Client: The target is an XRE family transcriptional regulator from Pantoea: MDEHESVGRFLASLLAEYDMSVDKFCRRSGLREHEVRLILRDVMTVTPALAEKLGRVLYSPGFWLVRQAMSELRKLSHDS
The starting antibody Fv is: VH: QVQLQQSGAELVRPGTSVKVSCKASGYTDTDLFMQWIKQRPGQGLEWIGVIAPGFGLVDYNANFKGKATLTADKSSSIVYMQLSSLTSDDSAVYFCARKGGGRIIAFGYWGQGTTLTVSS VL: DVVMTQTPLSLPVSLGDQASISCSSSQSLLDDDGESNLHWYLQKPGQSPKLLIYKASNRFSGVPDRFSGSGSGTYFTLKISRVEAEDLGVYFCSQRDFFPPTFGGGTKLEIK

Predicted complex (target, then binder):
């Protein structure tokens, strides 16, 4: 119930919608490949610095911070 | 076969709101990302925004923030666009659209269009 | 925003003529695979737009081979080898590689 709303799953769906490779996303965002892959695996929390880079390509930094916060709130609701 | 069916034409007064719908059918296998596009004569085509109900995603062209609101029925393939504080500039044909099948990112599927006329 | 510029605005033709429509983009649309993310649509009178060409030169399903697209980077051309009555309407170029998606202003193909 929570996997489709994770930041990682969300990023993966956006990459598929735009047919964008991880390599292309890295070039446009300034993120390193390992950072993107950790985000895709939901291992790396989206910080303001990461959100700024994500927002260069897709949506805005604020959008990504909201997605991260919603993901954390859903985890708290699910685990509790 | 993929089909996008939109609600019928609207004739409304300035200052009111209108809500139009787009129903997707025949689609399998991929998350729904529905695009909305405005066409006024002489102004061409203008992208309004996108909704992906499965992810709670809604995003807008800056020109339509505050004007358009995209929503969806979570259990269905029906999406809605509400236009608020209507003026004559909102008179246009509005289309929903989706990318083509496979890796085709161009808009391969279009609804039939909904004509909105705002008159005083 | 990526600005898409089409020429001409209107293109009067006789049936059977060759027609050529140009589109330029304010940013390169060239992708990693060597193809360019430029798309062409036809909107016939009273209808919704329909996809003709994707990624500059690939015909969408059901599109006759008299339509051909060419170009790369920032400059693109759509050619119709022999115009038929069903080809009349407005042609739009478009990109959605950069957010937001944008369209050219359109080229009206009409009988002179």
């Amino acid at each position: 119930m929570d996997e489709h709303e994770s930041v990682g799953r969300f990023l993966a769906s956006l990459l598929a919608e735009y047919d964008m490779s991880v390599d292309k996303f890295c070039r446009r965002s300034g993120l390193r490949e390992h950072e993107v892959r950790l985000i895709l695996r939901d291992v790396m929390t989206v910080t303001p610095a990461l959100a700024e880079k994500l927002g260069r390509v897709l949506y805005s930094p604020g959008f990504w911070l909201v997605r991260q916060a919603m993901s954390e709130l859903r985890k708290l609701s699910h685990d509790s | 076969q993929v089909q996008l069916q939109q609600s019928g034409a609207e004739l409304v007064r300035p200052g009111t709101s209108v809500k139009v719908s787009c129903k997707a059918s025949g689609y399998t296998d991929t998350d729904l990302f529905m695009q909305w596009i405005k066409q006024r004569p002489g102004q061409g085509l203008e992208w309004i925004g996108v909704i992906a109900p499965g992810f709670g995603l809604v995003d807008y062209n800056a020109n339509f923030k505050g004007k358009a609101t995209l929503t969806a029925d979570k259990s269905s393939s029906i999406v809605y666009m509400q236009l608020s504080s209507l003026t004559s500039d909102d008179s246009a044909v509005y289309f929903c659209a989706r990318k083509g099948g496979g890796r085709i990112i161009a808009f391969g599927y279009w609804g039939q269009g909904t004509t909105l006329t705002v008159s005083s | 925003d990526v600005v898409m510029t089409q020429t001409p605005l209107s293109l009067p033709v006789s049936l059977g003529d060759q027609a050529s429509i140009s589109c330029s983009s304010s940013q390169s649309l060239l992708d990693d695979d060597g193809e360019s993310n430029l798309h062409w649509y036809l909107q016939k009178p009273g209808q919704s737009p329909k996809l003709l060409i994707y990624k500059a030169s690939n015909r969408f399903s059901g599109v006759p081979d008299r339509f051909s697209g060419s170009g790369s980077g920032t400059y693109f051309t759509l050619k119709i080898s022999r115009v038929e009555a069903e080809d009349l309407g407005v042609y739009f170029c478009s990109q959605r590689d950069f957010f937001p998606p944008t369209f050219g202003g359109g080229t009206k193909l009409e009988i002179k």

Consultant: Every structure and binding outcome here comes from computation, not experiment.

Client: Numbering each chain sequentially, with target residues unprefixed, take H:arginine 103 to glycine. The arginine forms a salt bridge with Asp19. True or false: this strengthens predicted binding.

Consultant: False; predicted binding weakens. Glycine only grazes Asp19, and in this setting the lost charge pair probably matters.

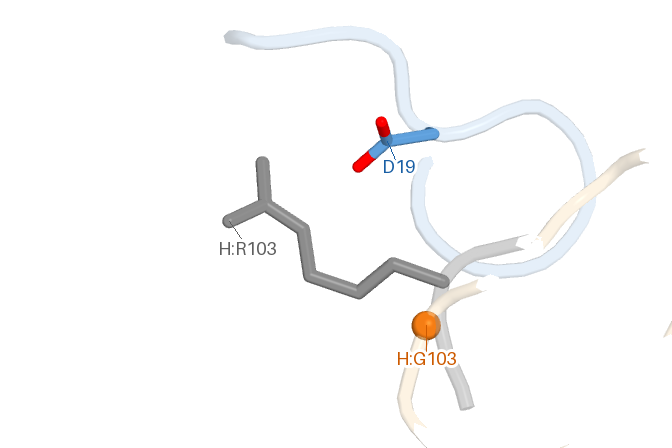
H:arginine 103 to glycine beside Asp19, with the old side chain gray, the new orange and the target blue. Each close-up shows one of several predicted models, with close polar atoms joined by dashes; the text counts only contacts that most of the models share.

Client: Consider H:valine 50 to lysine, H:phenylalanine 55 to histidine, H:lysine 99 to alanine and L:lysine 55 to histidine. H:Phe55 rests on His4, Phe10 and Ser13, and H:Lys99 on Glu17; H:Val50 brushes Tyr59, and L:Lys55 Asp19. Does predicted binding fall below the template's?

Consultant: Yes, far below. No reliable docking emerges. Losing hydrophobic packing against Phe10 could contribute, but the edits are inseparable.

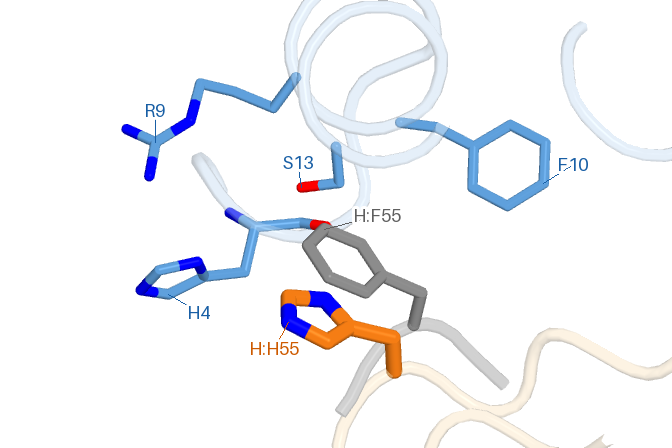
H:phenylalanine 55 to histidine, overlaid on the earlier pose, near His4, Arg9, Phe10 and Ser13.

Client: Predict how H:phenylalanine 33 to lysine affects complex formation. The ring lies against Ser13, Leu14 and Glu17.

Consultant: It is predicted to be strongly disfavoured, with no dependable pose. Despite nearby Glu17, a flexible, charged chain seems a poor substitute for the ring.

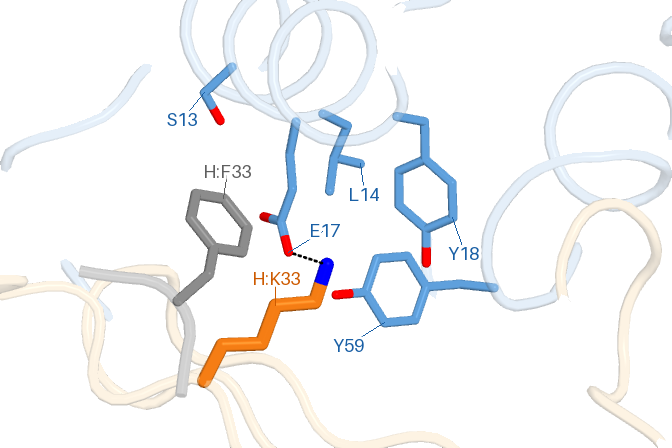
H:phenylalanine 33 to lysine, with Ser13, Leu14 and Glu17.

Client: Take H:phenylalanine 33 to leucine, L:aspartate 32 to asparagine, L:phenylalanine 98 to glycine and L:phenylalanine 99 to leucine. Besides H:Phe33's contacts, L:Asp32 pairs with Arg27 near Asp23, L:Phe98 leans on Arg28, and L:Phe99 skims Tyr18 and Val57. Is stronger binding expected?

Consultant: No, much weaker, and the binder's placement becomes uncertain. Removing three aromatic rings together may cost too much packing.

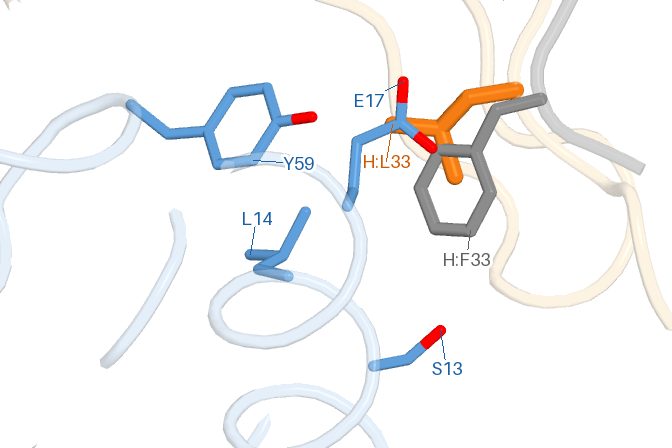
H:phenylalanine 33 to leucine, with Ser13, Leu14 and Glu17.

Client: True or false: with H:arginine 103 to aspartate, at the Asp19 salt bridge, predicted binding no longer matches the template's.

Consultant: True, it is predicted to bind less well. Two negative charges now sit close together and probably repel.

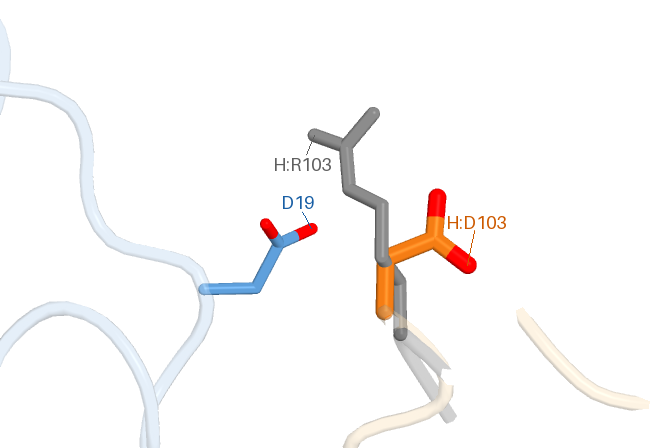
H:arginine 103 to aspartate beside Asp19.

Client: What do H:lysine 99 to tyrosine and H:isoleucine 105 to alanine do to complex formation? These CDR-H3 residues contact Glu17 and the Tyr18–Asp19 pair, respectively.

Consultant: It is predicted to be heavily disfavoured, leaving no trustworthy arrangement. Losing either the positive charge near acidic residues or the bulk against Tyr18 could be responsible.

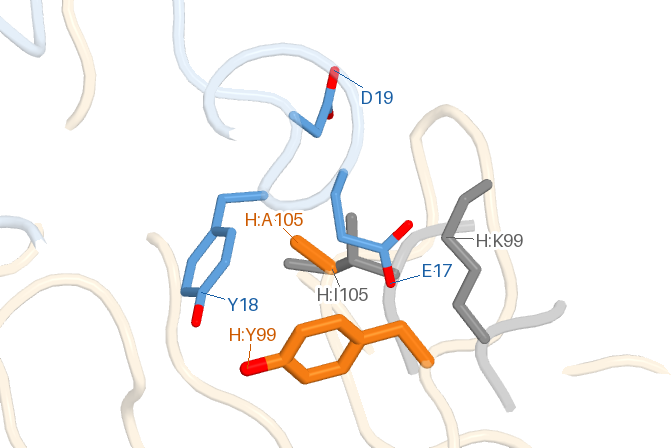
H:lysine 99 to tyrosine and H:isoleucine 105 to alanine, with Glu17, Tyr18 and Asp19.

Client: Consider H:aspartate 59 to valine, L:aspartate 31 to tyrosine, L:arginine 96 to histidine and L:phenylalanine 98 to glutamine. The originals respectively touch Tyr59, pair with Lys24, pair with Glu17 beside Tyr18, and rest on Arg28. Does predicted binding strengthen?

Consultant: No, it drops sharply, and the complex cannot be modelled with confidence. Giving up two salt bridges at once is a plausible cause.

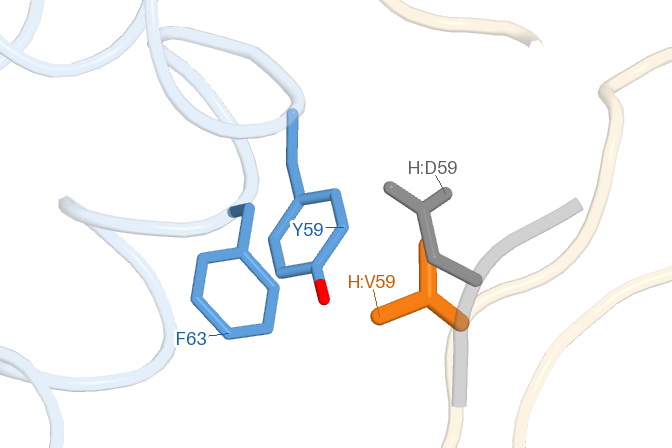
H:aspartate 59 to valine, with the target's Tyr59 and Phe63.

Client: Take H:valine 50 to isoleucine, H:aspartate 59 to tyrosine, L:arginine 96 to isoleucine and L:phenylalanine 99 to tryptophan. The heavy-chain pair borders Tyr59, the light-chain pair Tyr18, and L:Arg96 bridges to Glu17. Is the variant expected to trail the template?

Consultant: Yes, it is predicted to bind less well. H:Tyr59 hydrogen-bonds to the target's Tyr59 backbone and packs against that residue and Phe63. L:Trp99 also meets Tyr59, while H:Ile50 makes only glancing contacts. But L:Ile96 has no lasting contact, and H:Ile105 loses its packing on Asp19. The missing salt bridge may outweigh the gains.

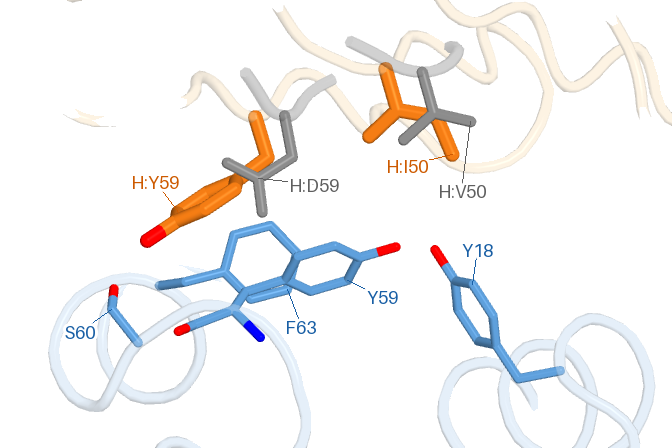
H:aspartate 59 to tyrosine and H:valine 50 to isoleucine, with the target's Tyr18, Tyr59 and Phe63.

Client: Predict the effect of H:phenylalanine 33 to tyrosine, in CDR-H1 against Ser13, Leu14 and Glu17.

Consultant: Complex formation is predicted to be favoured, so this becomes the template. Tyrosine keeps the packing and adds a hydrogen bond to Ser13, while H:Asp31 gains a salt bridge with Arg9. A ring with a polar tip seems to suit this partly polar helix face.

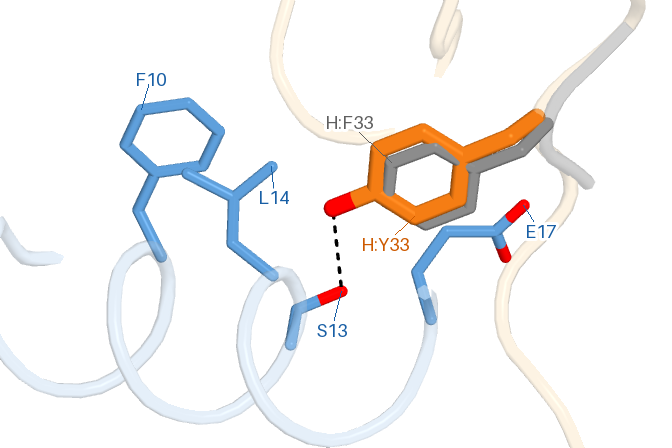
H:phenylalanine 33 to tyrosine, with Phe10, Ser13, Leu14 and Glu17.

Client: Now pair H:arginine 103 to glycine with L:phenylalanine 99 to proline. The arginine bridges to Asp19; the phenylalanine has no steady contact. True or false: predicted binding strengthens.

Consultant: True, and both edits carry forward. L:Pro99 packs against Tyr18, while H:Gly103 hardly reaches Asp19. Since glycine alone did worse earlier, proline or the H:Tyr33 background may compensate.

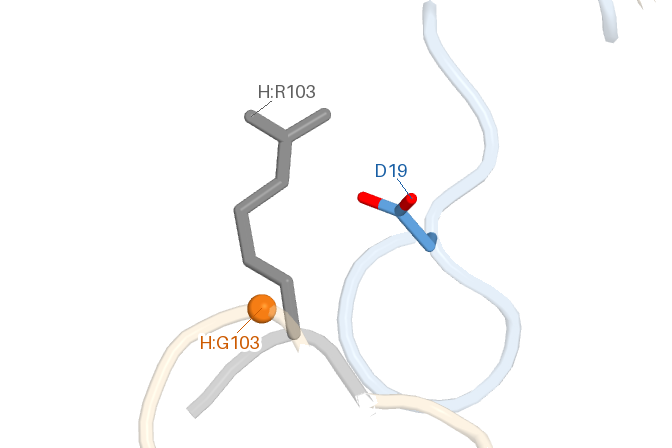
H:arginine 103 to glycine beside Asp19.

Client: H:Gly54 in CDR-H2 brushes Asp2, Glu3 and Glu5. With H:glycine 54 to serine, does predicted binding fall short of the template's?

Consultant: It does. Serine skims Glu3 and Glu5, and H:Asp31 loses its bonds to Arg9 and Ser13. The loops may shift, but the contacts give no clear explanation.

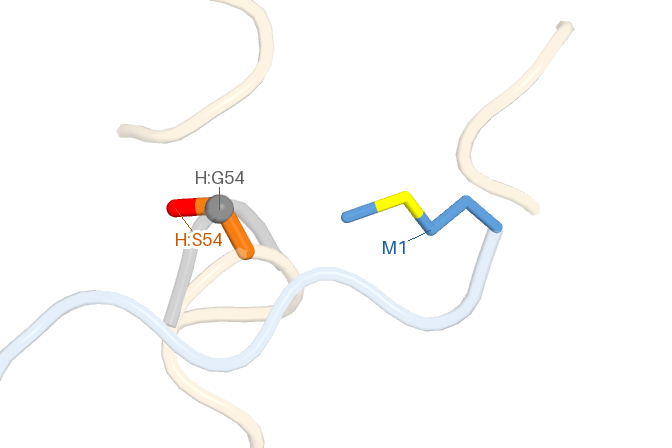
H:glycine 54 to serine near Met1.

Client: Predict the outcome of H:aspartate 29 to phenylalanine, H:glycine 54 to lysine, H:glycine 102 to glutamate and L:aspartate 32 to tyrosine. H:Asp29 and H:Gly102 lack steady contacts, H:Gly54 grazes the acidic N-terminus, and L:Asp32 pairs with Arg27.

Consultant: Complex formation is predicted to be favoured, and all four join the template. H:Lys54 packs against His4 with a backbone hydrogen bond, despite lying near positive Arg9. L:Tyr32 rests on Arg27, H:Glu102 just brushes Asp19, and H:Phe29 makes no stable contact.

H:Tyr33 adds hydrogen bonds with Leu14 and Glu17, and H:Leu57 reaches Arg67. These gains may offset bonds lost from H:Asp31 to Arg9 and Ser13 and from H:Phe55 to Arg67. No single edit can take the credit.

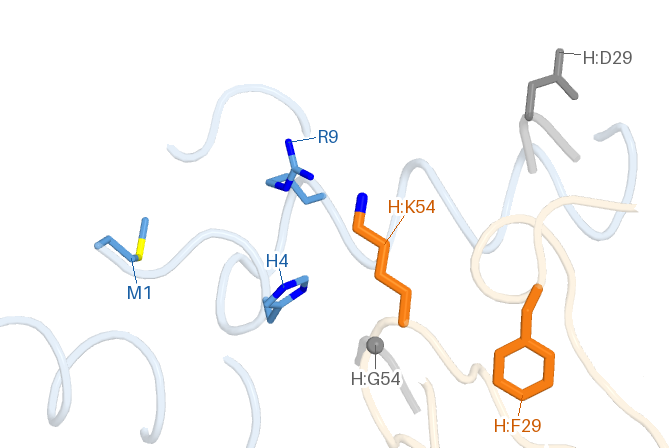
H:glycine 54 to lysine and H:aspartate 29 to phenylalanine, with Met1, His4 and Arg9.

Client: H:Val58 lightly touches Tyr59 and Phe63. Is H:valine 58 to tryptophan expected to strengthen binding?

Consultant: No; predicted binding gets far weaker. Tryptophan merely skims Tyr59. H:Leu57 trades Arg67 for Phe63 and L:Lys55 pairs with Asp19, but H:Tyr33 loses its bonds to Leu14 and Glu17. The bulky ring probably disturbs the fit indirectly.

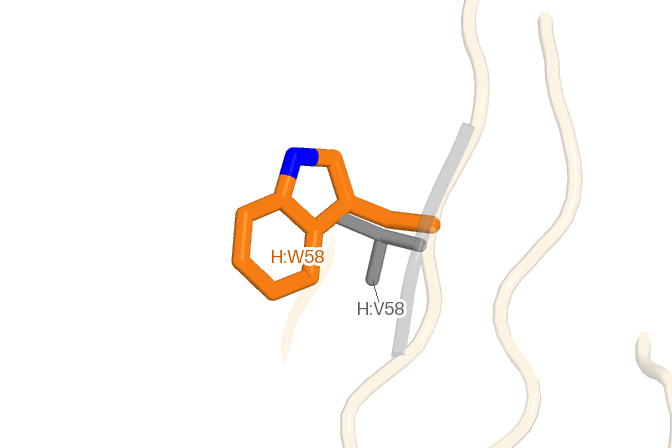
H:valine 58 to tryptophan, with no target residue close enough to draw.

Client: Take L:tyrosine 32 to aspartate and L:aspartate 97 to glutamine. L:Tyr32 lies on Arg27; L:Asp97 pairs with Lys24 and Arg28. True or false: predicted binding drops below the template's.

Consultant: True. L:Asp32 regains the Arg27 salt bridge, but L:Gln97 keeps only a backbone hydrogen bond to Arg28, and L:Pro99 leaves Tyr18. Neutralising an acid that serves two basic residues is the likelier cost.

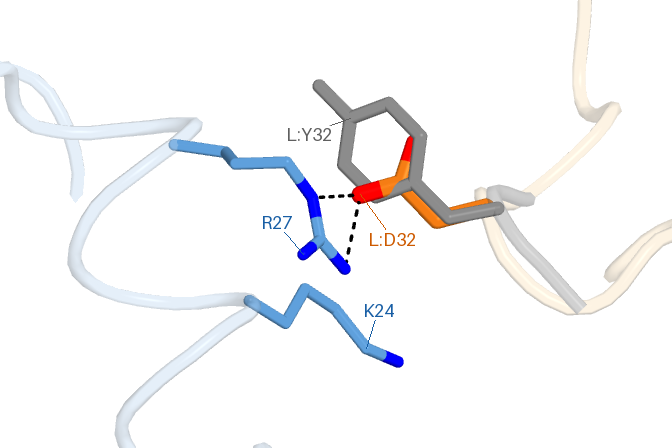
L:tyrosine 32 to aspartate, with Lys24 and Arg27.

Client: What about complex formation with L:tyrosine 32 to glutamine alone, at that Arg27 contact?

Consultant: It is predicted to be essentially unaffected, so the template stays. Glutamine also packs against Arg27, suggesting the ring is dispensable. H:Lys99, H:Gly103 and H:Ile104 lose bonds to Asp19 without evident cost.

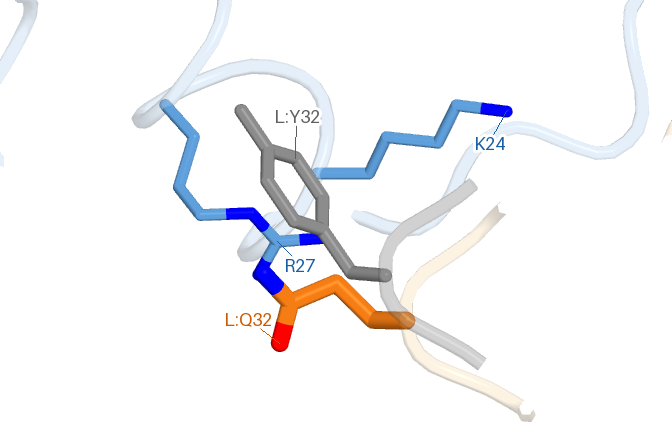
L:tyrosine 32 to glutamine, with Lys24 and Arg27.

Client: Which design is best overall?

Consultant: The template carrying H:Phe29, H:Tyr33, H:Lys54, H:Glu102, H:Gly103, L:Tyr32 and L:Pro99. It has a confidently modelled interface and is predicted to bind far better than the start: VH: QVQLQQSGAELVRPGTSVKVSCKASGYTFTDLYMQWIKQRPGQGLEWIGVIAPKFGLVDYNANFKGKATLTADKSSSIVYMQLSSLTSDDSAVYFCARKGGEGIIAFGYWGQGTTLTVSS VL: DVVMTQTPLSLPVSLGDQASISCSSSQSLLDYDGESNLHWYLQKPGQSPKLLIYKASNRFSGVPDRFSGSGSGTYFTLKISRVEAEDLGVYFCSQRDFPPPTFGGGTKLEIK

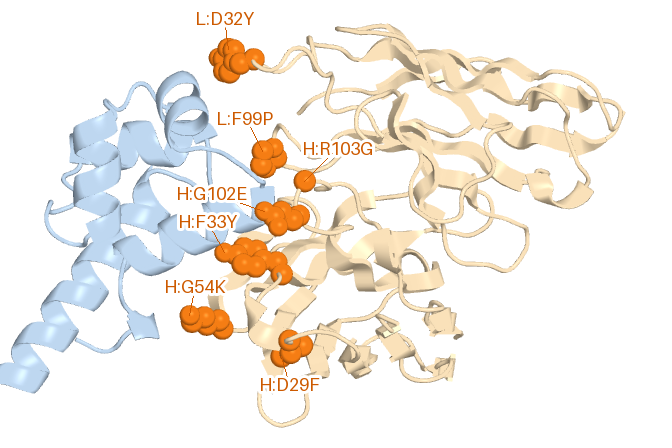
The final complex, target pale blue and binder pale orange, with changed side chains as orange spheres.

Client: What does this target want from a binder?

Consultant: The predictions most clearly favour an aromatic ring, ideally tyrosine, at H:33 against Ser13, Leu14 and Glu17. Grouped edits and modelled contacts suggest keeping hydrophobic H:Phe55 and H:Leu57 on Phe10, with H:Ile105 and L:Pro99 on Tyr18. They also favour matched charges: H:Lys99 and L:Arg96 by Glu17 and Asp19, and L:Asp31 and L:Asp97 by Lys24 and Arg28. L:32 accepts tyrosine or glutamine.

They disfavour lysine at H:33, serine at H:54, tryptophan at H:58, aspartate at H:103 and stripping several rings or salt bridges together.